Interviewer: The target is the ATP synthase F1 complex delta/epsilon subunit N-terminal domain-containing protein from the Parcubacteria group: MLCKILSPKGIEFEGEAKSFNVKTRVGEITILDHHHPLMTILERGSGIIETASGEHREIPIQSGFLEVSPANKLTVLVQ

The starting nanobody, numbered sequentially along its chain, is: QVQLVESGGGLVQAGGSLRLSCAASGRGFIIIAMAWFRRAPGKEREFVAAIDLGDGRTYYTDSVKGRFTISRDHAKNTVSLQMNSLRPEDTAVYYCAASSLSEGTNELTVSWGQGTRVTVSA

The predicted pose of the binder on its target:
């Protein structure tokens, strides 16, 4: 899936991702490839990106917003 | 069921302003966030702005930062998008969306409005 993670400072990550793991109001979730459309608020914690190459990256999150589009695109806005 | 009704679209000259409103109604749900998306002619729908209805934090796509402001009216369960310094590339159908939880199930759903058209002329 195409993943874009933005902060007030700019682009934190942009590229192909296998998964994104994050805390939400309804618990910890993992967004995988071709996840159904979704929109929610992110809770404080870490966002863990598994890249297409298998590398794991950690993004610290104070608060955020996540949207999964019908076009297999993940947009994440963190603060 | 959450129902969303947008209003405030129209025709405006570049440099002008418009204010969109979205009113949410329904029973048996808690709305946790509301957002604006837009679809320009020939393009995919894109995120514009969101607000956390719990704490009021806001999130914006880069192209609208400093020009657009999302805000909530607590009394009416309504969010607004104030659009200033409008440019022709802001021309689109603007959609309101709400993320909500059903009472008792914690099931997350997204509801969409019908859209309101904004046209910015050069």
């Amino acid at each position: 899936m195409l993943c874009k993670i933005l902060s007030p400072k700019g682009i934190e990550f942009e590229g192909e991702a296998k998964s994104f793991n994050v805390k939400t109001r309804v618990g910890e979730i993992t967004i995988l490839d071709h996840h159904h459309p979704l929109m929610t608020i992110l809770e404080r914690g870490s966002g863990i990106i598994e890249t297409a190459s298998g590398e794991h990256r950690e993004i610290p999150i104070q608060s955020g917003f996540l949207e999964v589009s019908p076009a297999n695109k993940l947009t994440v806005l963190v603060q | 069921q959450v129902q969303l009704v947008e209003s405030g679209g129209g025709l405006v000259q570049a440099g002008g302003s418009l204010r969109l409103s979205c009113a949410a109604s329904g029973r048996g749900f808690i709305i946790i966030a509301m957002a604006w998306f837009r679809r320009a002619p020939g393009k995919e729908r894109e995120f514009v702005a969101a607000i956390d209805l719990g704490d009021g934090r806001t999130y914006y796509t880069d192209s609208v930062k400093g020009r657009f402001t999302i805000s909530r009216d607590h009394a009416k369960n309504t969010v607004s998008l104030q659009m200033n310094s409008l440019r022709p590339e802001d021309t689109a159908v603007y959609y309101c969306a709400a993320s909500s939880l059903s009472e008792g199930t914690n099931e997350l759903t997204v509801s969409w409005g019908q859209g309101t058209r904004v046209t910015v002329s050069a």

Designer: Every structure and binding outcome here is computed, and none is measured.

Interviewer: What does I32V, in CDR1, do to target engagement?

Designer: It is predicted to weaken it. The binder's I32 rests against target R25, whereas valine only grazes R25 and I41. Being one carbon shorter probably costs some packing, so the starting sequence remains the working design.

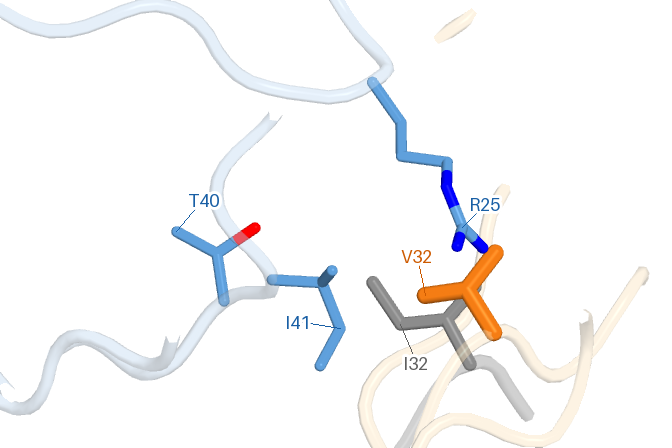
I32V beside target R25, T40 and I41, with the old side chain gray, the new one orange and target residues blue. Throughout, dashed lines are the polar contacts of just the one model drawn; some don't hold up in repeat predictions, and the text doesn't count them.

Interviewer: Is R57N, in CDR2, likely to harm binding?

Designer: No, the prediction is a benefit. Arginine hydrogen-bonds to target S63 and Q79, while asparagine keeps only the bond to S63. The contacts don't explain the gain, but R57N enters the working design.

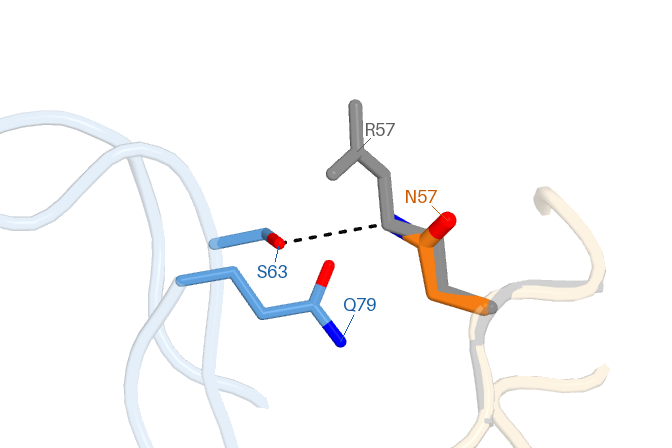
R57N with target S63 and Q79.

Interviewer: How does a design with D52I in CDR2 and L108T in CDR3 compare?

Designer: It is predicted to bind far more weakly. In the working design, D52 forms a salt bridge with target R25 and lies against I41, while binder L108 covers target L38 and T40. The variant cannot be placed reliably on the target, and the blame can't be divided. Both mutations are dropped.

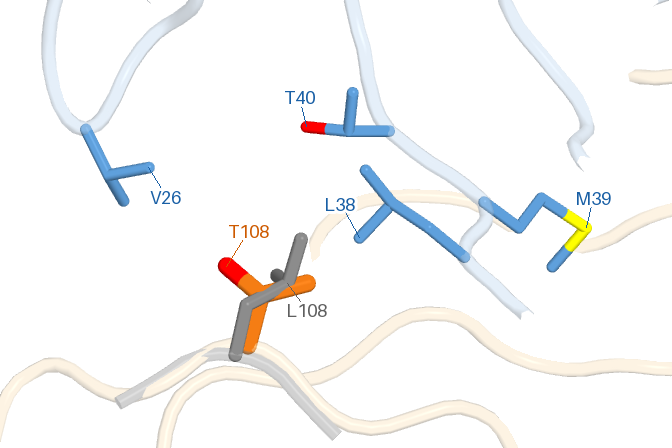
L108T with target V26, L38, M39 and T40.

Interviewer: In what direction, if any, would G54R in CDR2 and V110T in CDR3 move binding?

Designer: Upward, in the prediction. G54 has no stable contact, but arginine reaches a salt bridge with target E43 and leans on target R25 despite their like charges. Threonine trades valine's packing against target L38 and M39 for a hydrogen bond to the M39 backbone. Binder S99 also gains a hydrogen bond to target T40, while binder N57 and T58 lose theirs. Either mutation could be responsible, and both are kept.

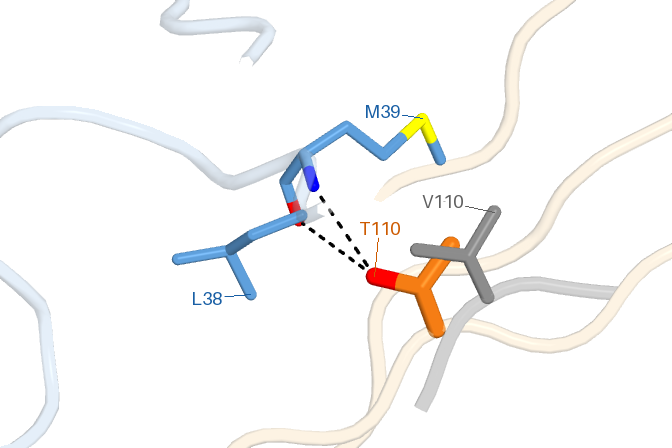
V110T with target L38 and M39.

Interviewer: Predict the consequence of S99M with N106V, both in CDR3.

Designer: Much weaker engagement is expected, with no dependable bound structure, so neither stays. S99 hydrogen-bonds to target T40 and the M39 backbone, whereas N106 only brushes target V26. I suspect the bulkier methionine, which lacks serine's hydroxyl, though this design doesn't isolate it.

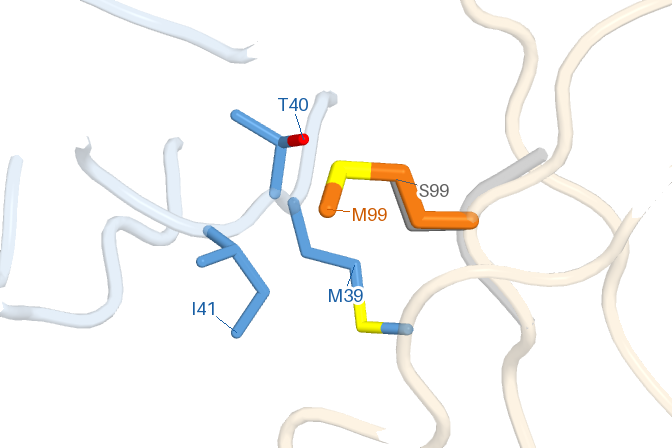
S99M, laid onto the earlier design's pose, with target M39, T40 and I41.

Interviewer: Would I32V, N57I and S100L, one in each CDR, be harmful together?

Designer: No, they are predicted to be neutral. V32 retains contact with target R25 and adds I41. Binder position 57 stays at the fringe near target S63, and position 100 has no lasting contact either way. Valine may cost less in this setting, or the others may offset it. The working design stands.

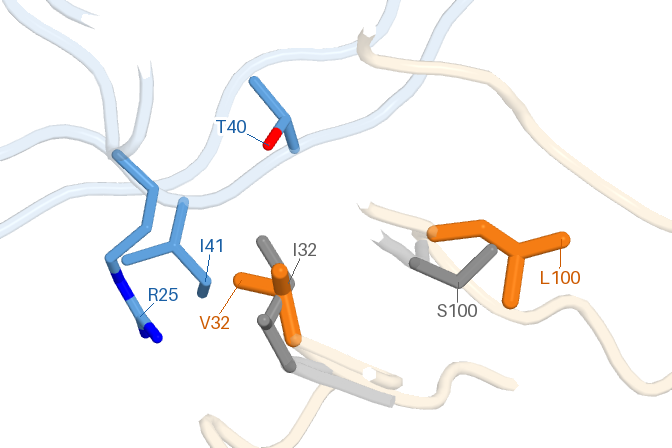
I32V and S100L with target R25, T40 and I41.

Interviewer: Describe how I32V with N106G binds compared with the working design.

Designer: More weakly, as modelled. Binder position 32 still meets target R25, and position 106 still skims target V26, so the contacts offer no explanation. A shorter side chain or a more flexible CDR3 might contribute. Neither is kept.

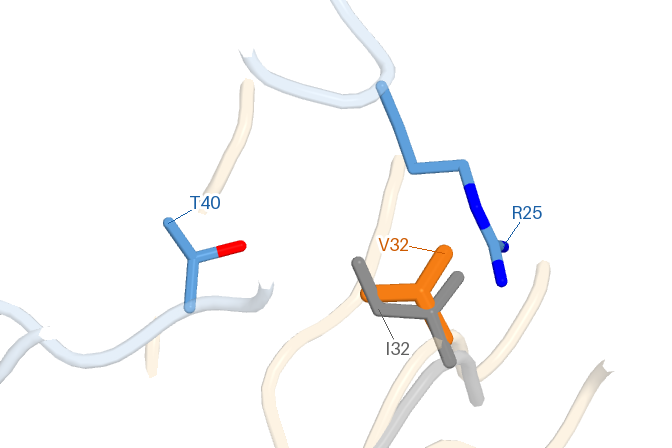
I32V with target R25 and T40.

Interviewer: Which way would I32K in CDR1, with R54E and Y59H in CDR2, move binding?

Designer: Sharply downward, by prediction, and no trustworthy complex emerges. Lysine would put a positive charge by target R25, and glutamate a negative one by target E43, the former partner of binder R54. Histidine replaces a tyrosine that spans target G64, F65, L77 and Q79. Any could hurt, and all are discarded.

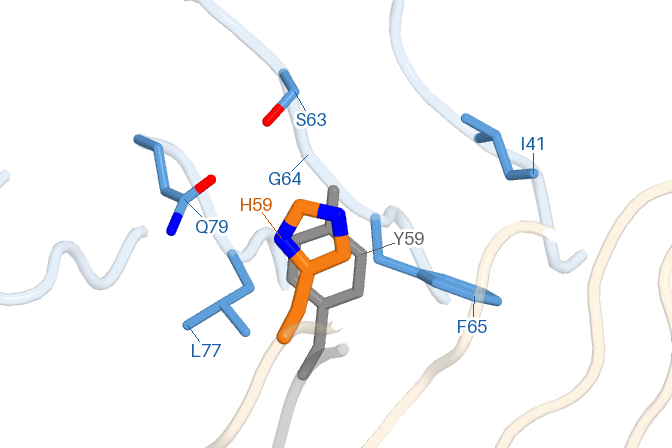
Y59H with target I41, S63, G64, F65, L77 and Q79.

Interviewer: What follows for engagement from E103K, in CDR3?

Designer: No change is predicted. Neither side chain holds a contact with the target, which probably explains why reversing the charge matters so little. The working design keeps E103.

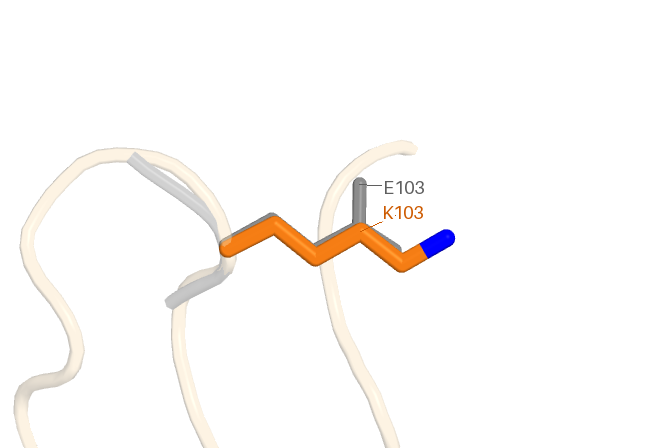
E103K, with no target residue close enough to be drawn.

Interviewer: Are I30T, L53W and L101V, one in each CDR, likely to do harm?

Designer: No, they are computed to be beneficial, and all three are carried forward. Binder positions 30 and 53 make no consistent target contact before or after, and V101 sits against target V26 as leucine does. Elsewhere, binder I32 gains packing with target I41, and binder D55 a salt bridge with target R25. That suggests an indirect effect on loop shape, with no single mutation earning the credit.

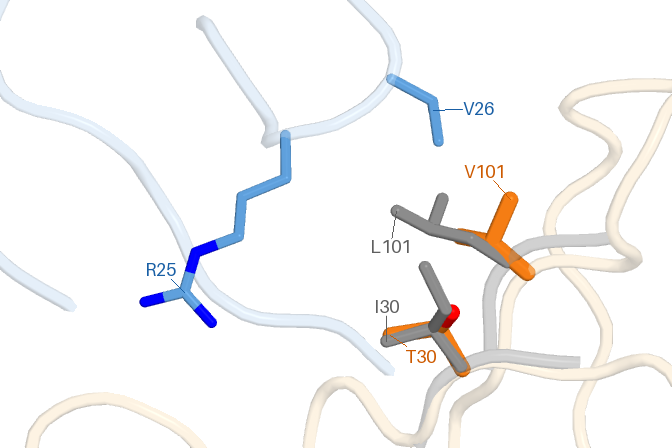
L101V and I30T with target R25 and V26.

Interviewer: How does D52W in CDR2 with A97W in CDR3 compare with this working design?

Designer: Its expected binding is far weaker. D52 contacts target R25 and I41, and A97 nestles against target M39. With tryptophans there, the nanobody finds no convincing placement, plausibly because one or both sites lack room. Both are rejected.

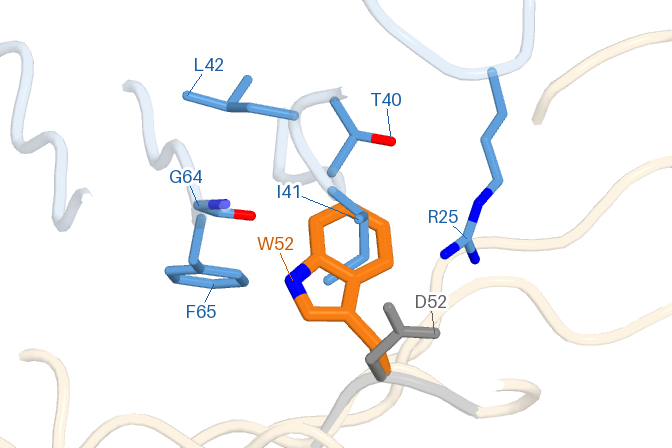
D52W, laid onto the earlier design's pose, with target R25, T40, I41, L42, G64 and F65.

Interviewer: In what direction would the CDR3 pair N106L and L108W take binding?

Designer: Downward, according to the prediction. N106 now rests on target V26, a contact leucine loses. W108 keeps L108's contacts with target V26 and T40 and adds I29 and L38, but the hydrogen bonds from binder S99 to target T40 and binder T110 to the target M39 backbone disappear. The added bulk may displace the loop, and the pair is left out.

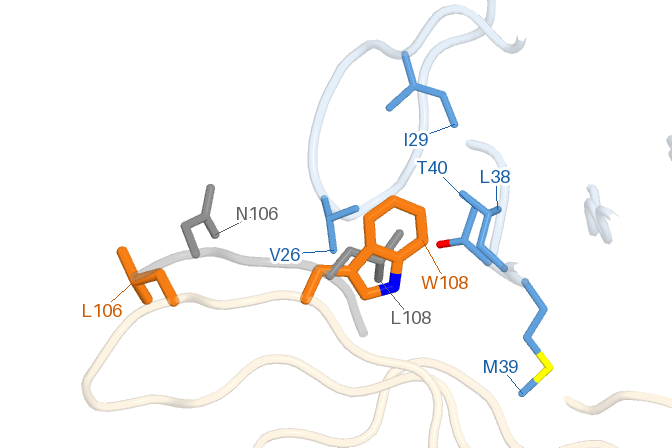
L108W and N106L with target V26, I29, L38, M39 and T40.

Interviewer: Predict the consequence of N106V alone.

Designer: Engagement is expected to stay about the same. Valine touches target V26 more lightly than asparagine, binder V101 loses its contact there, and binder S99 loses its bond to target T40. These losses seem affordable, which points further toward S99M as the trouble in the earlier pair. N106 stays.

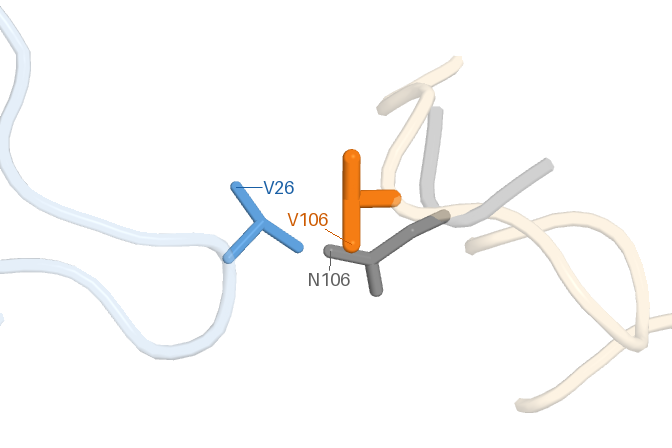
N106V with target V26.

Interviewer: Is A33G in CDR1, with D52S and T58L in CDR2, likely to be harmful?

Designer: No, it is modelled as neutral. Glycine loosens alanine's contact with target I41. Serine still fits against target I41, although target R25 loses its salt bridges to binder positions 52 and 55. Binder position 58 goes from grazing target Q79 to a backbone hydrogen bond with it. Gains may balance losses, but those salt bridges look dispensable here. The working design is unchanged.

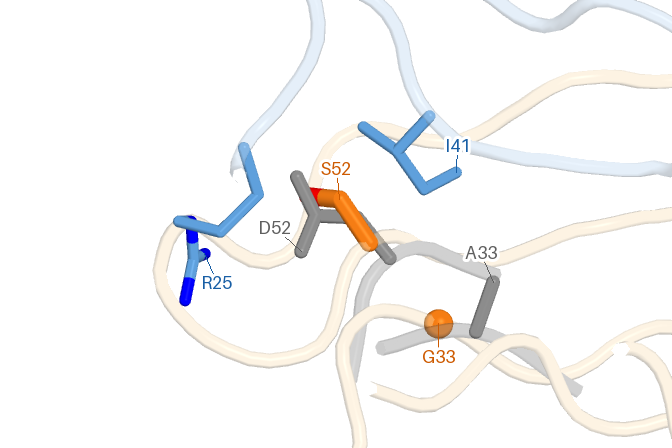
D52S and A33G with target R25 and I41.

Interviewer: Describe how the CDR2 variant Y59S binds by comparison.

Designer: Far more weakly, in the prediction. Tyrosine hydrogen-bonds to target S63 and the G64 backbone while lying across G64, F65, L77 and Q79. Serine scarcely reaches the last three and makes neither bond, and binder R54 and D55 lose their salt bridges. This patch apparently needs the ring's surface and reach, so Y59 stays.

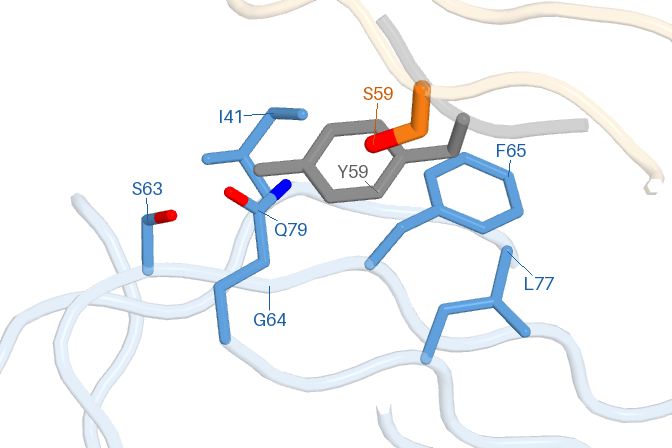
Y59S with target I41, S63, G64, F65, L77 and Q79.

Interviewer: Which way, if any, does D52M alone move binding?

Designer: Steeply downward, as computed. Aspartate pairs with target R25 and touches I41, whereas methionine yields no reliable binding arrangement. Since the design with serine tolerates losing that charge, size is the likelier problem, consistent with the isoleucine and tryptophan designs. D52 is retained.

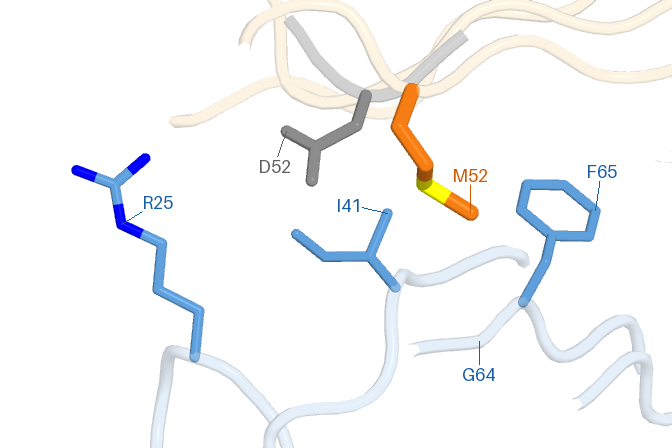
D52M with target R25, I41, G64 and F65.

Interviewer: What does V101M, in CDR3, mean for engagement?

Designer: The prediction shows about no change, and it isn't adopted. Methionine lies against target V26 just as valine does, suggesting room for different hydrophobic side chains. Binder I32 loses contact with target R25, and framework E44 its salt bridge with target K73, without evident cost.

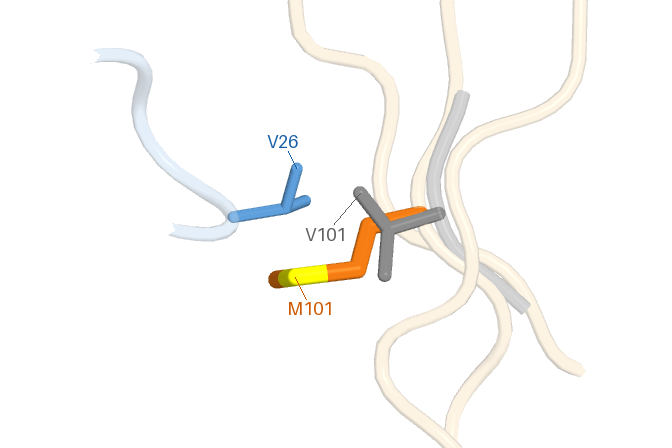
V101M with target V26.

Interviewer: Which design is best overall?

Designer: The one carrying I30T, L53W, G54R, R57N, L101V and V110T. It has a confidently modelled interface and is predicted to bind far better than the start: QVQLVESGGGLVQAGGSLRLSCAASGRGFTIIAMAWFRRAPGKEREFVAAIDWRDGNTYYTDSVKGRFTISRDHAKNTVSLQMNSLRPEDTAVYYCAASSVSEGTNELTTSWGQGTRVTVSA

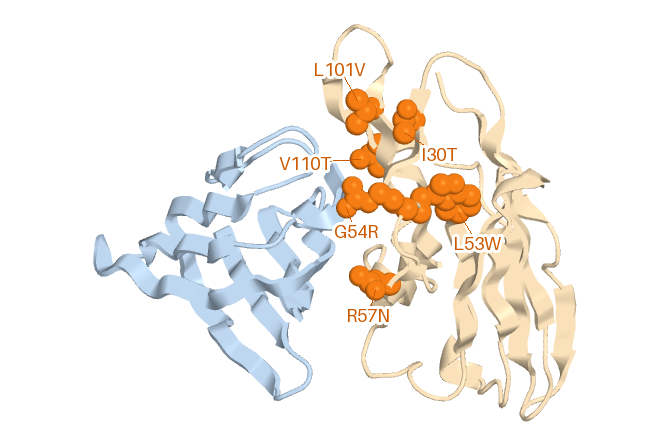
The whole final complex, with the target pale blue, the binder pale orange and side chains that differ from the start as orange spheres.

Interviewer: What does this target want from a binder?

Designer: The predictions favor aromatic cover over target F65 and L77, supplied by binder Y59 and framework F47, with the tyrosine also hydrogen-bonding to target S63 and G64. Along the target strand from M39 to I41, they favor compact binder residues: alanine at 33, 35 and 97, aspartate or perhaps serine at 52, and serine at 99 and threonine at 110 bonding to the target M39 backbone. Binder F37 and L108 add hydrophobic packing. Support varies, since A35, F37 and F47 are never mutated and several others change only in combination.

Around the target's loops, the predictions lean toward isoleucine at binder position 32 against target R25, arginine at 54 facing target E43, and a hydrophobic residue at 101 against target V26. They argue against shrinking binder Y59 or putting bulk at 52 and, less directly, against enlarging 97, 99 or 108, even where a larger side chain touches more of the target.